Client: The target is a bacterial nuclear transport factor 2 family protein: MTHSLLVPVFAASVLLASCSSTNVAPSPDPRAELLALHEEAMRAHRESSADLLLRADAPDYVSANRGQITQPSLDVRRERFRQYLGTTRFSEYIDVVPPIVRVSDDGSLGWVIVQVRATGVQTTQEGGSKPLAFESAWIELYERREGSWYRIGNVSNFRP

The starting design is a 64-residue minibinder: NDLDNMTFDEIMEAAKEYLAEELGYSPDEIDEISGILLHIAFQFQQDGDSLEDALEFLEEYFPR

In silico complex, binder last:
Amino acid sequence: MTHSLLVPVFAASVLLASCSSTNVAPSPDPRAELLALHEEAMRAHRESSADLLLRADAPDYVSANRGQITQPSLDVRRERFRQYLGTTRFSEYIDVVPPIVRVSDDGSLGWVIVQVRATGVQTTQEGGSKPLAFESAWIELYERREGSWYRIGNVSNFRP
Amino acid sequence: NDLDNMTFDEIMEAAKEYLAEELGYSPDEIDEISGILLHIAFQFQQDGDSLEDALEFLEEYFPR
């Protein structure tokens, strides 16, 4: 055995290296995986992180809103979210109802329907802060590709 | 898509000009809503709106 001093500590302590091992569960329920991805996206808004927000987005992501279909590249989406989140600080970005999570029978497709309330401030070009508050609802579509979930599109509504 | 070729600043200025000139908003009223206006401008870019369609939406969102 190479590195016996280290291996016993981490192998035995894989039981007592506890944080990883104790949090490893059987293969998670697909619904739990999608909910975790939604929670990650919510956190990305609160942390103003475009990279975290788009981490699971597919390059073929498609949006359908207000009678139009758009498919901006990932680079375009990342830059737009980076600019938006860079000027925005959310004090509240929460689900107002429990997310509705559904998965196809064969586990290859999923969707998460959410209604979110957001409160925060935006920094204007003049350097001041202005209040922001809105509610939005959308359906986020997911496809499982090679063992990982990818966001492949959305349909959203923005309430005036 | 007109908005694909505009910066956020350019979209915001177009929206503010429309609110003032077409909808009669005062500078103070525009200043009060500038946060939500920036969010709306972001949505226009994400939705692929033309500038004309985006400005038409402003009339529905901020009626006079």

How does it sit on the target?

Consultant: It has three helices, but no reliable placement against the target. Every structure and binding outcome here is a prediction from a modelled interface, not a measurement. Each variant is compared with the incumbent, the best design so far.

Client: What does S to K at binder position 34 do?

Consultant: Computed binding goes down. Helix 2 gains a long, positive side chain, but neither version has a dependable pose to explain the loss.

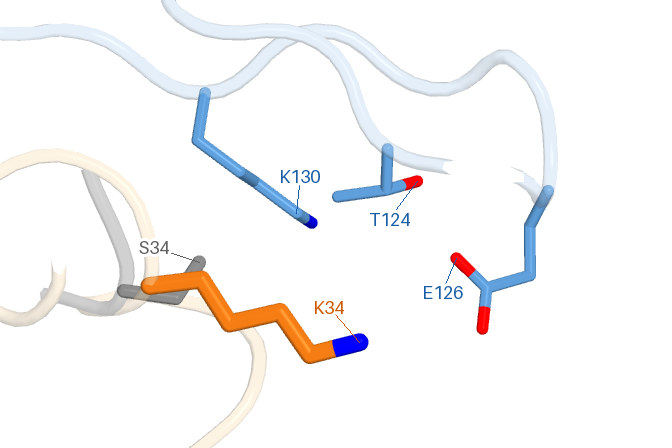
S to K at position 34, with the old side chain gray, the new one orange, and target T124, E126 and K130 blue. These views use one predicted model apiece and draw its polar contacts as dashes; the text follows the consensus of the predictions, so the two can differ.

Client: And F to I at position 42?

Consultant: That is predicted to be damaging. An aromatic ring in helix 2 becomes a smaller, branched side chain, with the placement still unresolved.

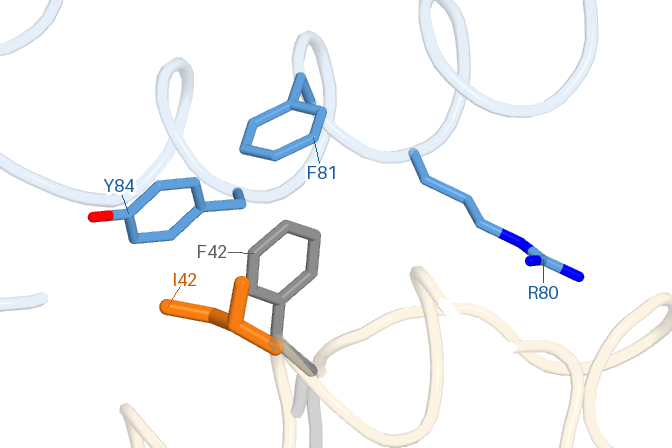
F to I at position 42, with target R80, F81 and Y84.

Client: D to E at position 49?

Consultant: Computed binding holds about level. The longer acid in this loop forms a salt bridge with target R66, where no contact could be assigned before, but the starting design remains the incumbent.

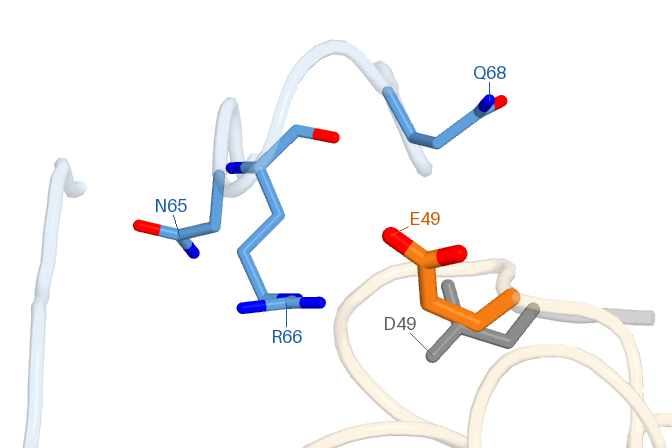
D to E at position 49, with target N65, R66 and Q68.

Client: What about D to E at position 47?

Consultant: It is predicted to be tolerated, without gain, and is not kept. This helix 2 side chain lengthens, retains its charge and leaves the pose uncertain.

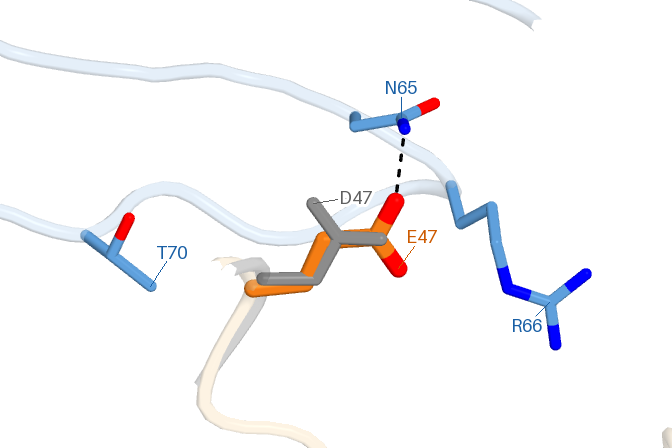
D to E at position 47, with target N65, R66 and T70.

Client: F to M at position 42?

Consultant: Computed binding goes down. Flexible methionine, like isoleucine, may be a poor substitute for the ring, though no reliable contacts confirm that.

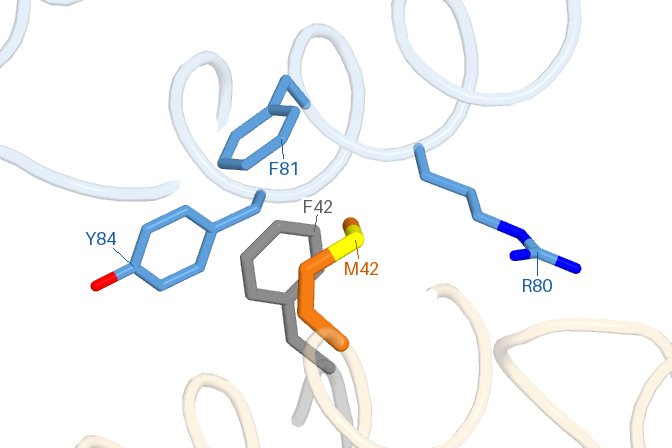
F to M at position 42, with target R80, F81 and Y84.

Client: Suppose we combine F to L at position 42, F to W at position 44 and D to Y at position 47?

Consultant: The variant is predicted to be damaging. It finds no settled placement, and the effects of these helix 2 replacements cannot be separated.

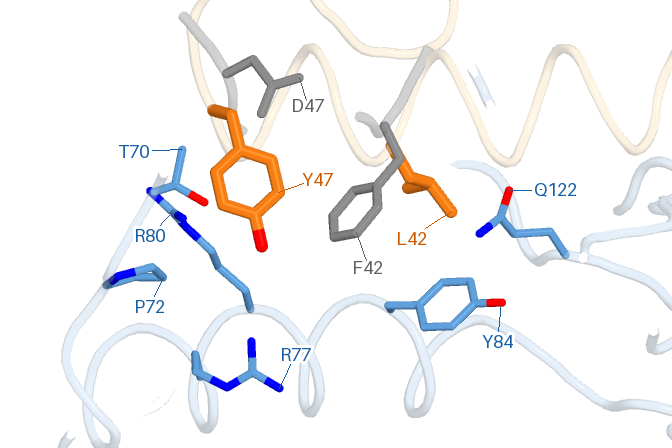
D to Y at position 47 and F to L at position 42, with the old binder laid onto the new pose and target T70, R77, R80 and Y84.

Client: Q to A at position 46?

Consultant: Computed binding goes down. Helix 2 loses an amide capable of hydrogen bonding, but the uncertain pose identifies no partner.

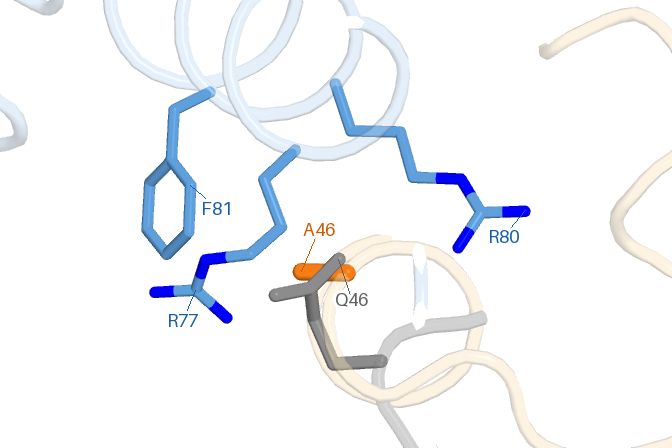
Q to A at position 46, with target R77, R80 and F81.

Client: How about F to L at position 42, F to Y at position 57 and Y to F at position 61?

Consultant: Together they are predicted to be damaging. Helix 2 loses a ring while helix 3 relocates a hydroxyl, and no trustworthy contacts show which matters.

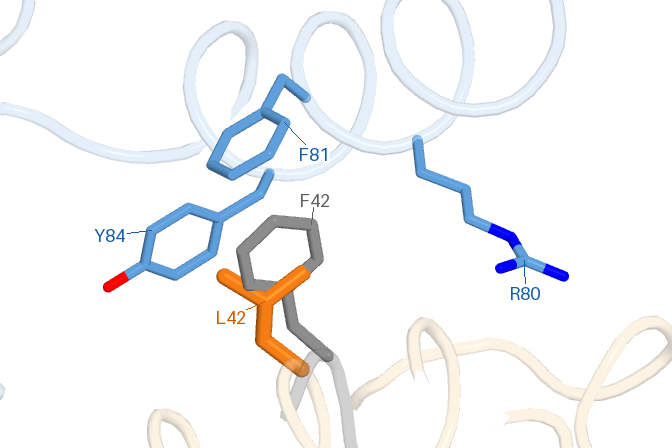
F to L at position 42, with target R80, F81 and Y84.

Client: F to I at position 8, E to Q at position 13 and D to Y at position 49?

Consultant: Computed binding goes up, making this the incumbent, now with a defined pose. Binder Y49 hydrogen bonds to the backbone of target N65 and rests against R66 and Q68. In helix 1, I8 grazes target Q83 and Q125, and binder Q13 grazes the same Q125. The tyrosine's contacts look most substantial, but the credit belongs to the set.

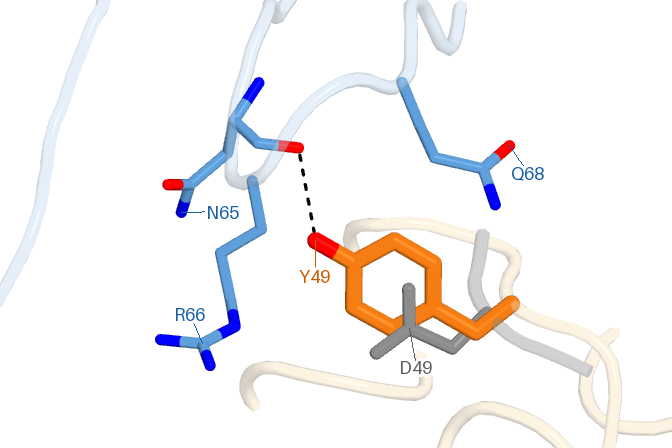
D to Y at position 49, with target N65, R66 and Q68.

Client: L to T at position 38?

Consultant: This is predicted to be advantageous, and it is kept. Both side chains lie against target Q122. Elsewhere, binder D4 gains a backbone hydrogen bond with target R80, and binder I8 meets target Y84, so the smaller, polar threonine may let the binder settle differently.

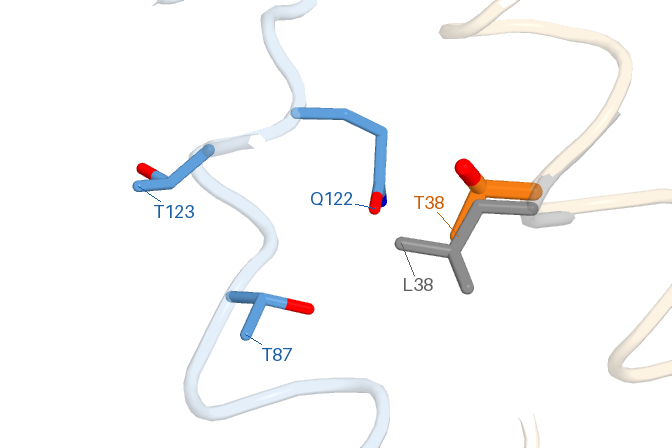
L to T at position 38, with target T87, Q122 and T123.

Client: Y to H at position 61?

Consultant: Computed binding goes up, and histidine carries forward. Tyrosine hydrogen bonds to target R66 and contacts F158 and P160; histidine keeps only P160. Binder E60 also loses its salt bridge to target R66, and binder I8 leaves target Y84. However, binder D47 and F57 now meet target N65 and F158 respectively, suggesting that the smaller ring lets other residues fit better.

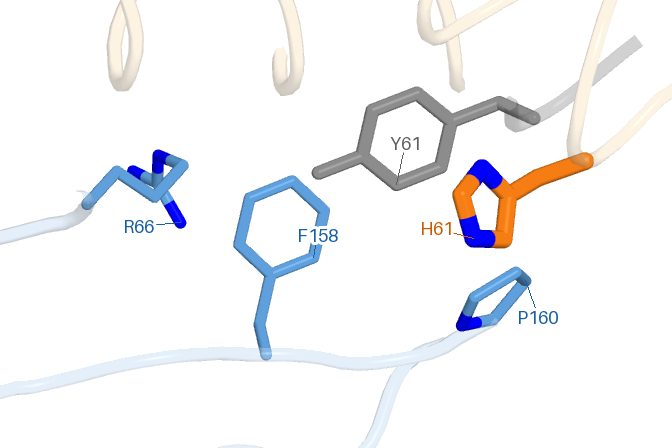
Y to H at position 61, with target R66, F158 and P160.

Client: I to R at position 36, Q to L at position 46 and E to R at position 59?

Consultant: Computed binding goes down sharply, and the pose becomes unreliable. In the incumbent, I36 skims target P131, L132 and A133, while binder Q46 hydrogen bonds with target R80 and makes a backbone hydrogen bond with T70. Binder E59 has no lasting contact. No single replacement can be blamed from this variant.

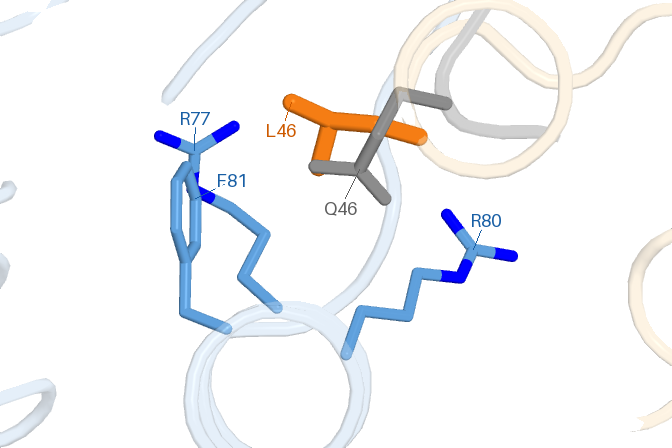
Q to L at position 46, with target R77, R80 and F81.

Client: G to A at position 35?

Consultant: It is predicted to be damaging. Glycine only brushes target Q122, K130, P131 and L132, whereas alanine presses against K130 and L132. The added methyl may hold helix 2 away from the surface.

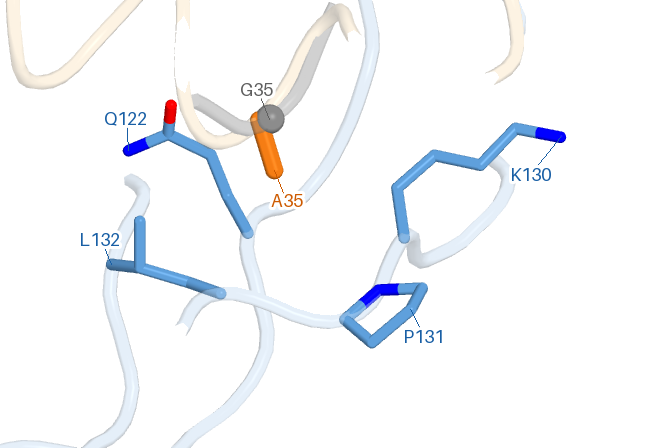
G to A at position 35, with target Q122, K130, P131 and L132.

Client: Q to R at position 43?

Consultant: Computed binding goes up, giving a new incumbent. Arginine preserves the contact with target F158 and adds a hydrogen bond to S156, plausibly through its longer reach. Binder D53 also gains a salt bridge with target R66.

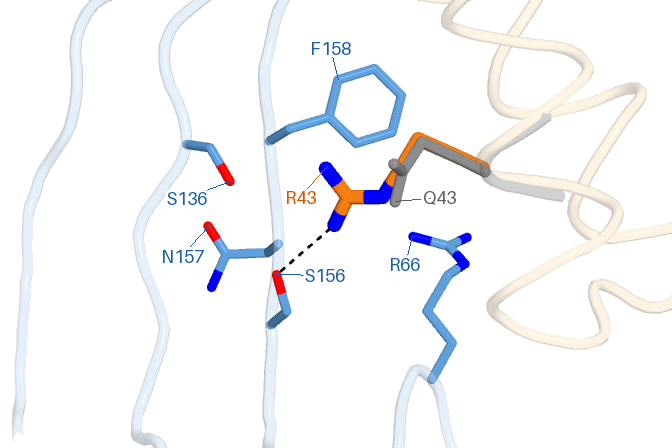
Q to R at position 43, with target R66, S156 and F158.

Client: And Q to R at position 45?

Consultant: That is predicted to be severely damaging. Glutamine lies against target R80, while the arginine variant has no dependable placement. Repulsion between positive charges is a likely reason.

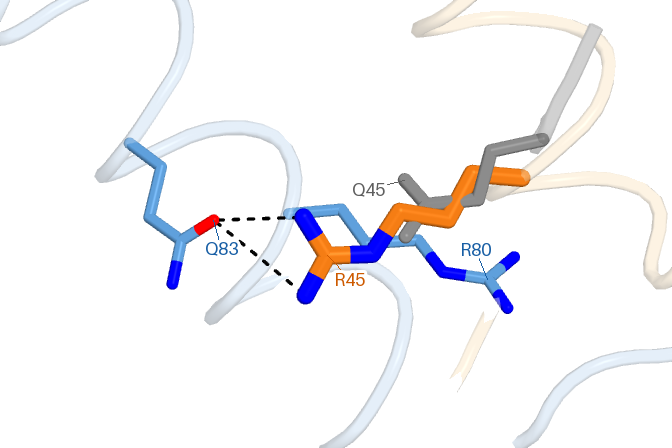
Q to R at position 45, with target R80 and Q83.

Client: E to Q at position 10, I to R at position 36 and F to I at position 42?

Consultant: Computed binding goes down steeply, and the defined pose is lost. Binder E10 has no steady partner, but I36 sits against target L132, F134 and P160, and binder F42 against target R80, F81 and Y84. Disturbing both patches may explain the size of the drop.

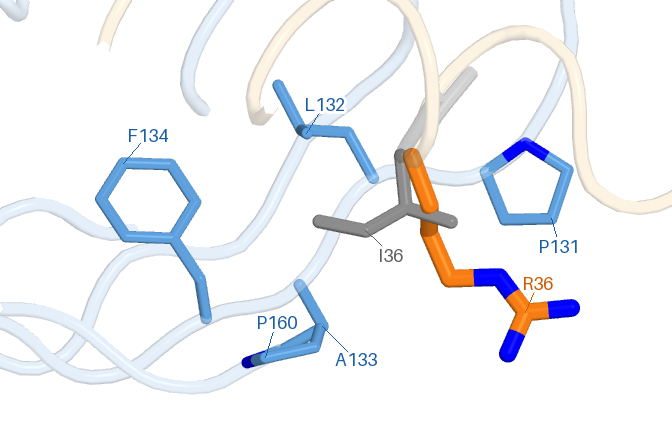
I to R at position 36, with the variant laid onto the earlier design's pose and target L132, F134 and P160.

Client: What does Q to L at position 46 do alone?

Consultant: It is predicted to be tolerated, leaving the incumbent in place. A backbone hydrogen bond with target T70 gives way to packing against R80 and F81. Binder F42 loses those two partners and meets target Q83, while binder I36 loses target L132. The gains and losses seem to cancel.

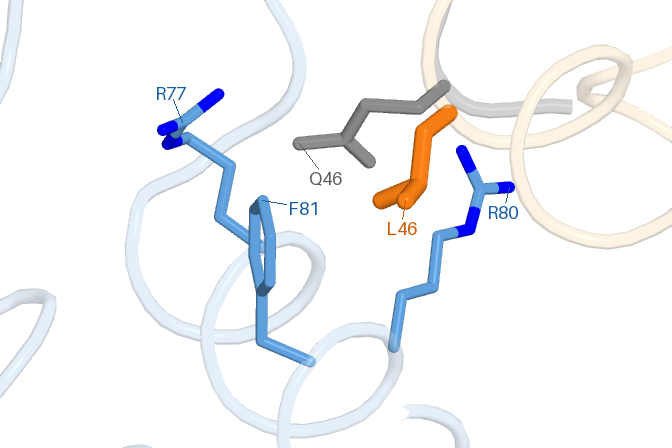
Q to L at position 46, with target R77, R80 and F81.

Client: And I to R at position 36 alone?

Consultant: Computed binding goes down. Isoleucine's packing against target L132, F134 and P160 becomes glancing contact with P131, L132 and P160, and binder D53 loses its salt bridge to target R66. A charged side chain probably suits this nonpolar patch poorly.

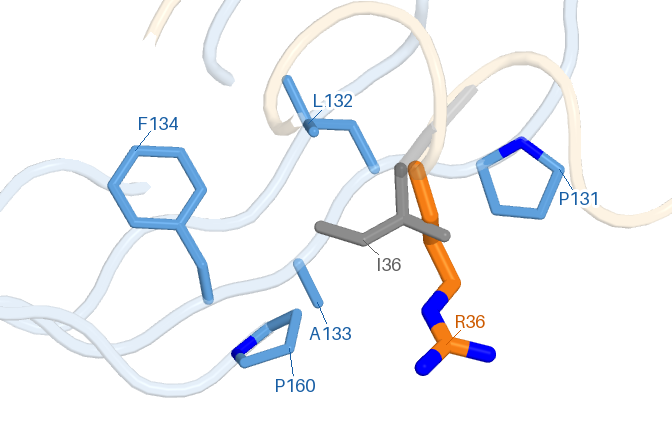
I to R at position 36, with target P131, L132, F134 and P160.

Client: G to S at position 48?

Consultant: Computed binding is essentially unchanged, so glycine stays. This loop position goes from light contact with target Q68 and T70 to a backbone hydrogen bond with Q68, without evident benefit.

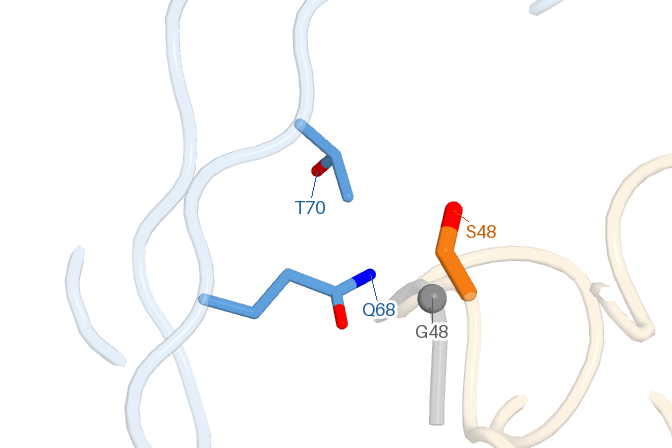
G to S at position 48, with target Q68 and T70.

Client: Which design comes out best?

Consultant: The incumbent carrying I8, Q13, T38, R43, Y49 and H61, with a confidently modelled interface and computed binding far above the start: NDLDNMTIDEIMQAAKEYLAEELGYSPDEIDEISGILTHIAFRFQQDGYSLEDALEFLEEHFPR

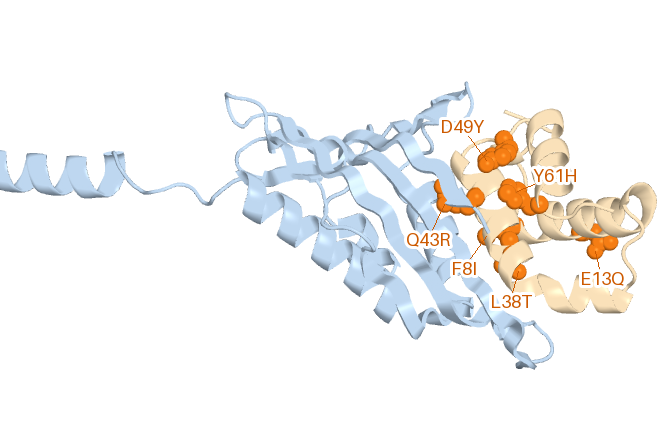
The final complex, with the target pale blue, the binder pale orange and side chains that differ from the start as orange spheres.

Client: So what does this target want from a binder?

Consultant: The predictions favor an interface built around helix 2, with nonpolar I36 against target L132, F134 and P160, and aromatic F42 against target R80, F81 and Y84. They also favor glycine at binder position 35, compact threonine at 38, and a long hydrogen bond donor at 43 to reach target S156. Binder H39 hydrogen bonds to target Y84, binder I40 meets target F158, and binder D31 pairs with target K130, though none of those is varied here.

Beyond that helix, they favor binder Y49 and acidic D53 beside target R66, binder F57 over target F158 and P160, and the small ring of binder H61 against that proline. They disfavor arginine at binder positions 36 and 45, even a methyl at 35, and losing the ring at 42. An extra contact alone, as at position 48, need not raise computed binding.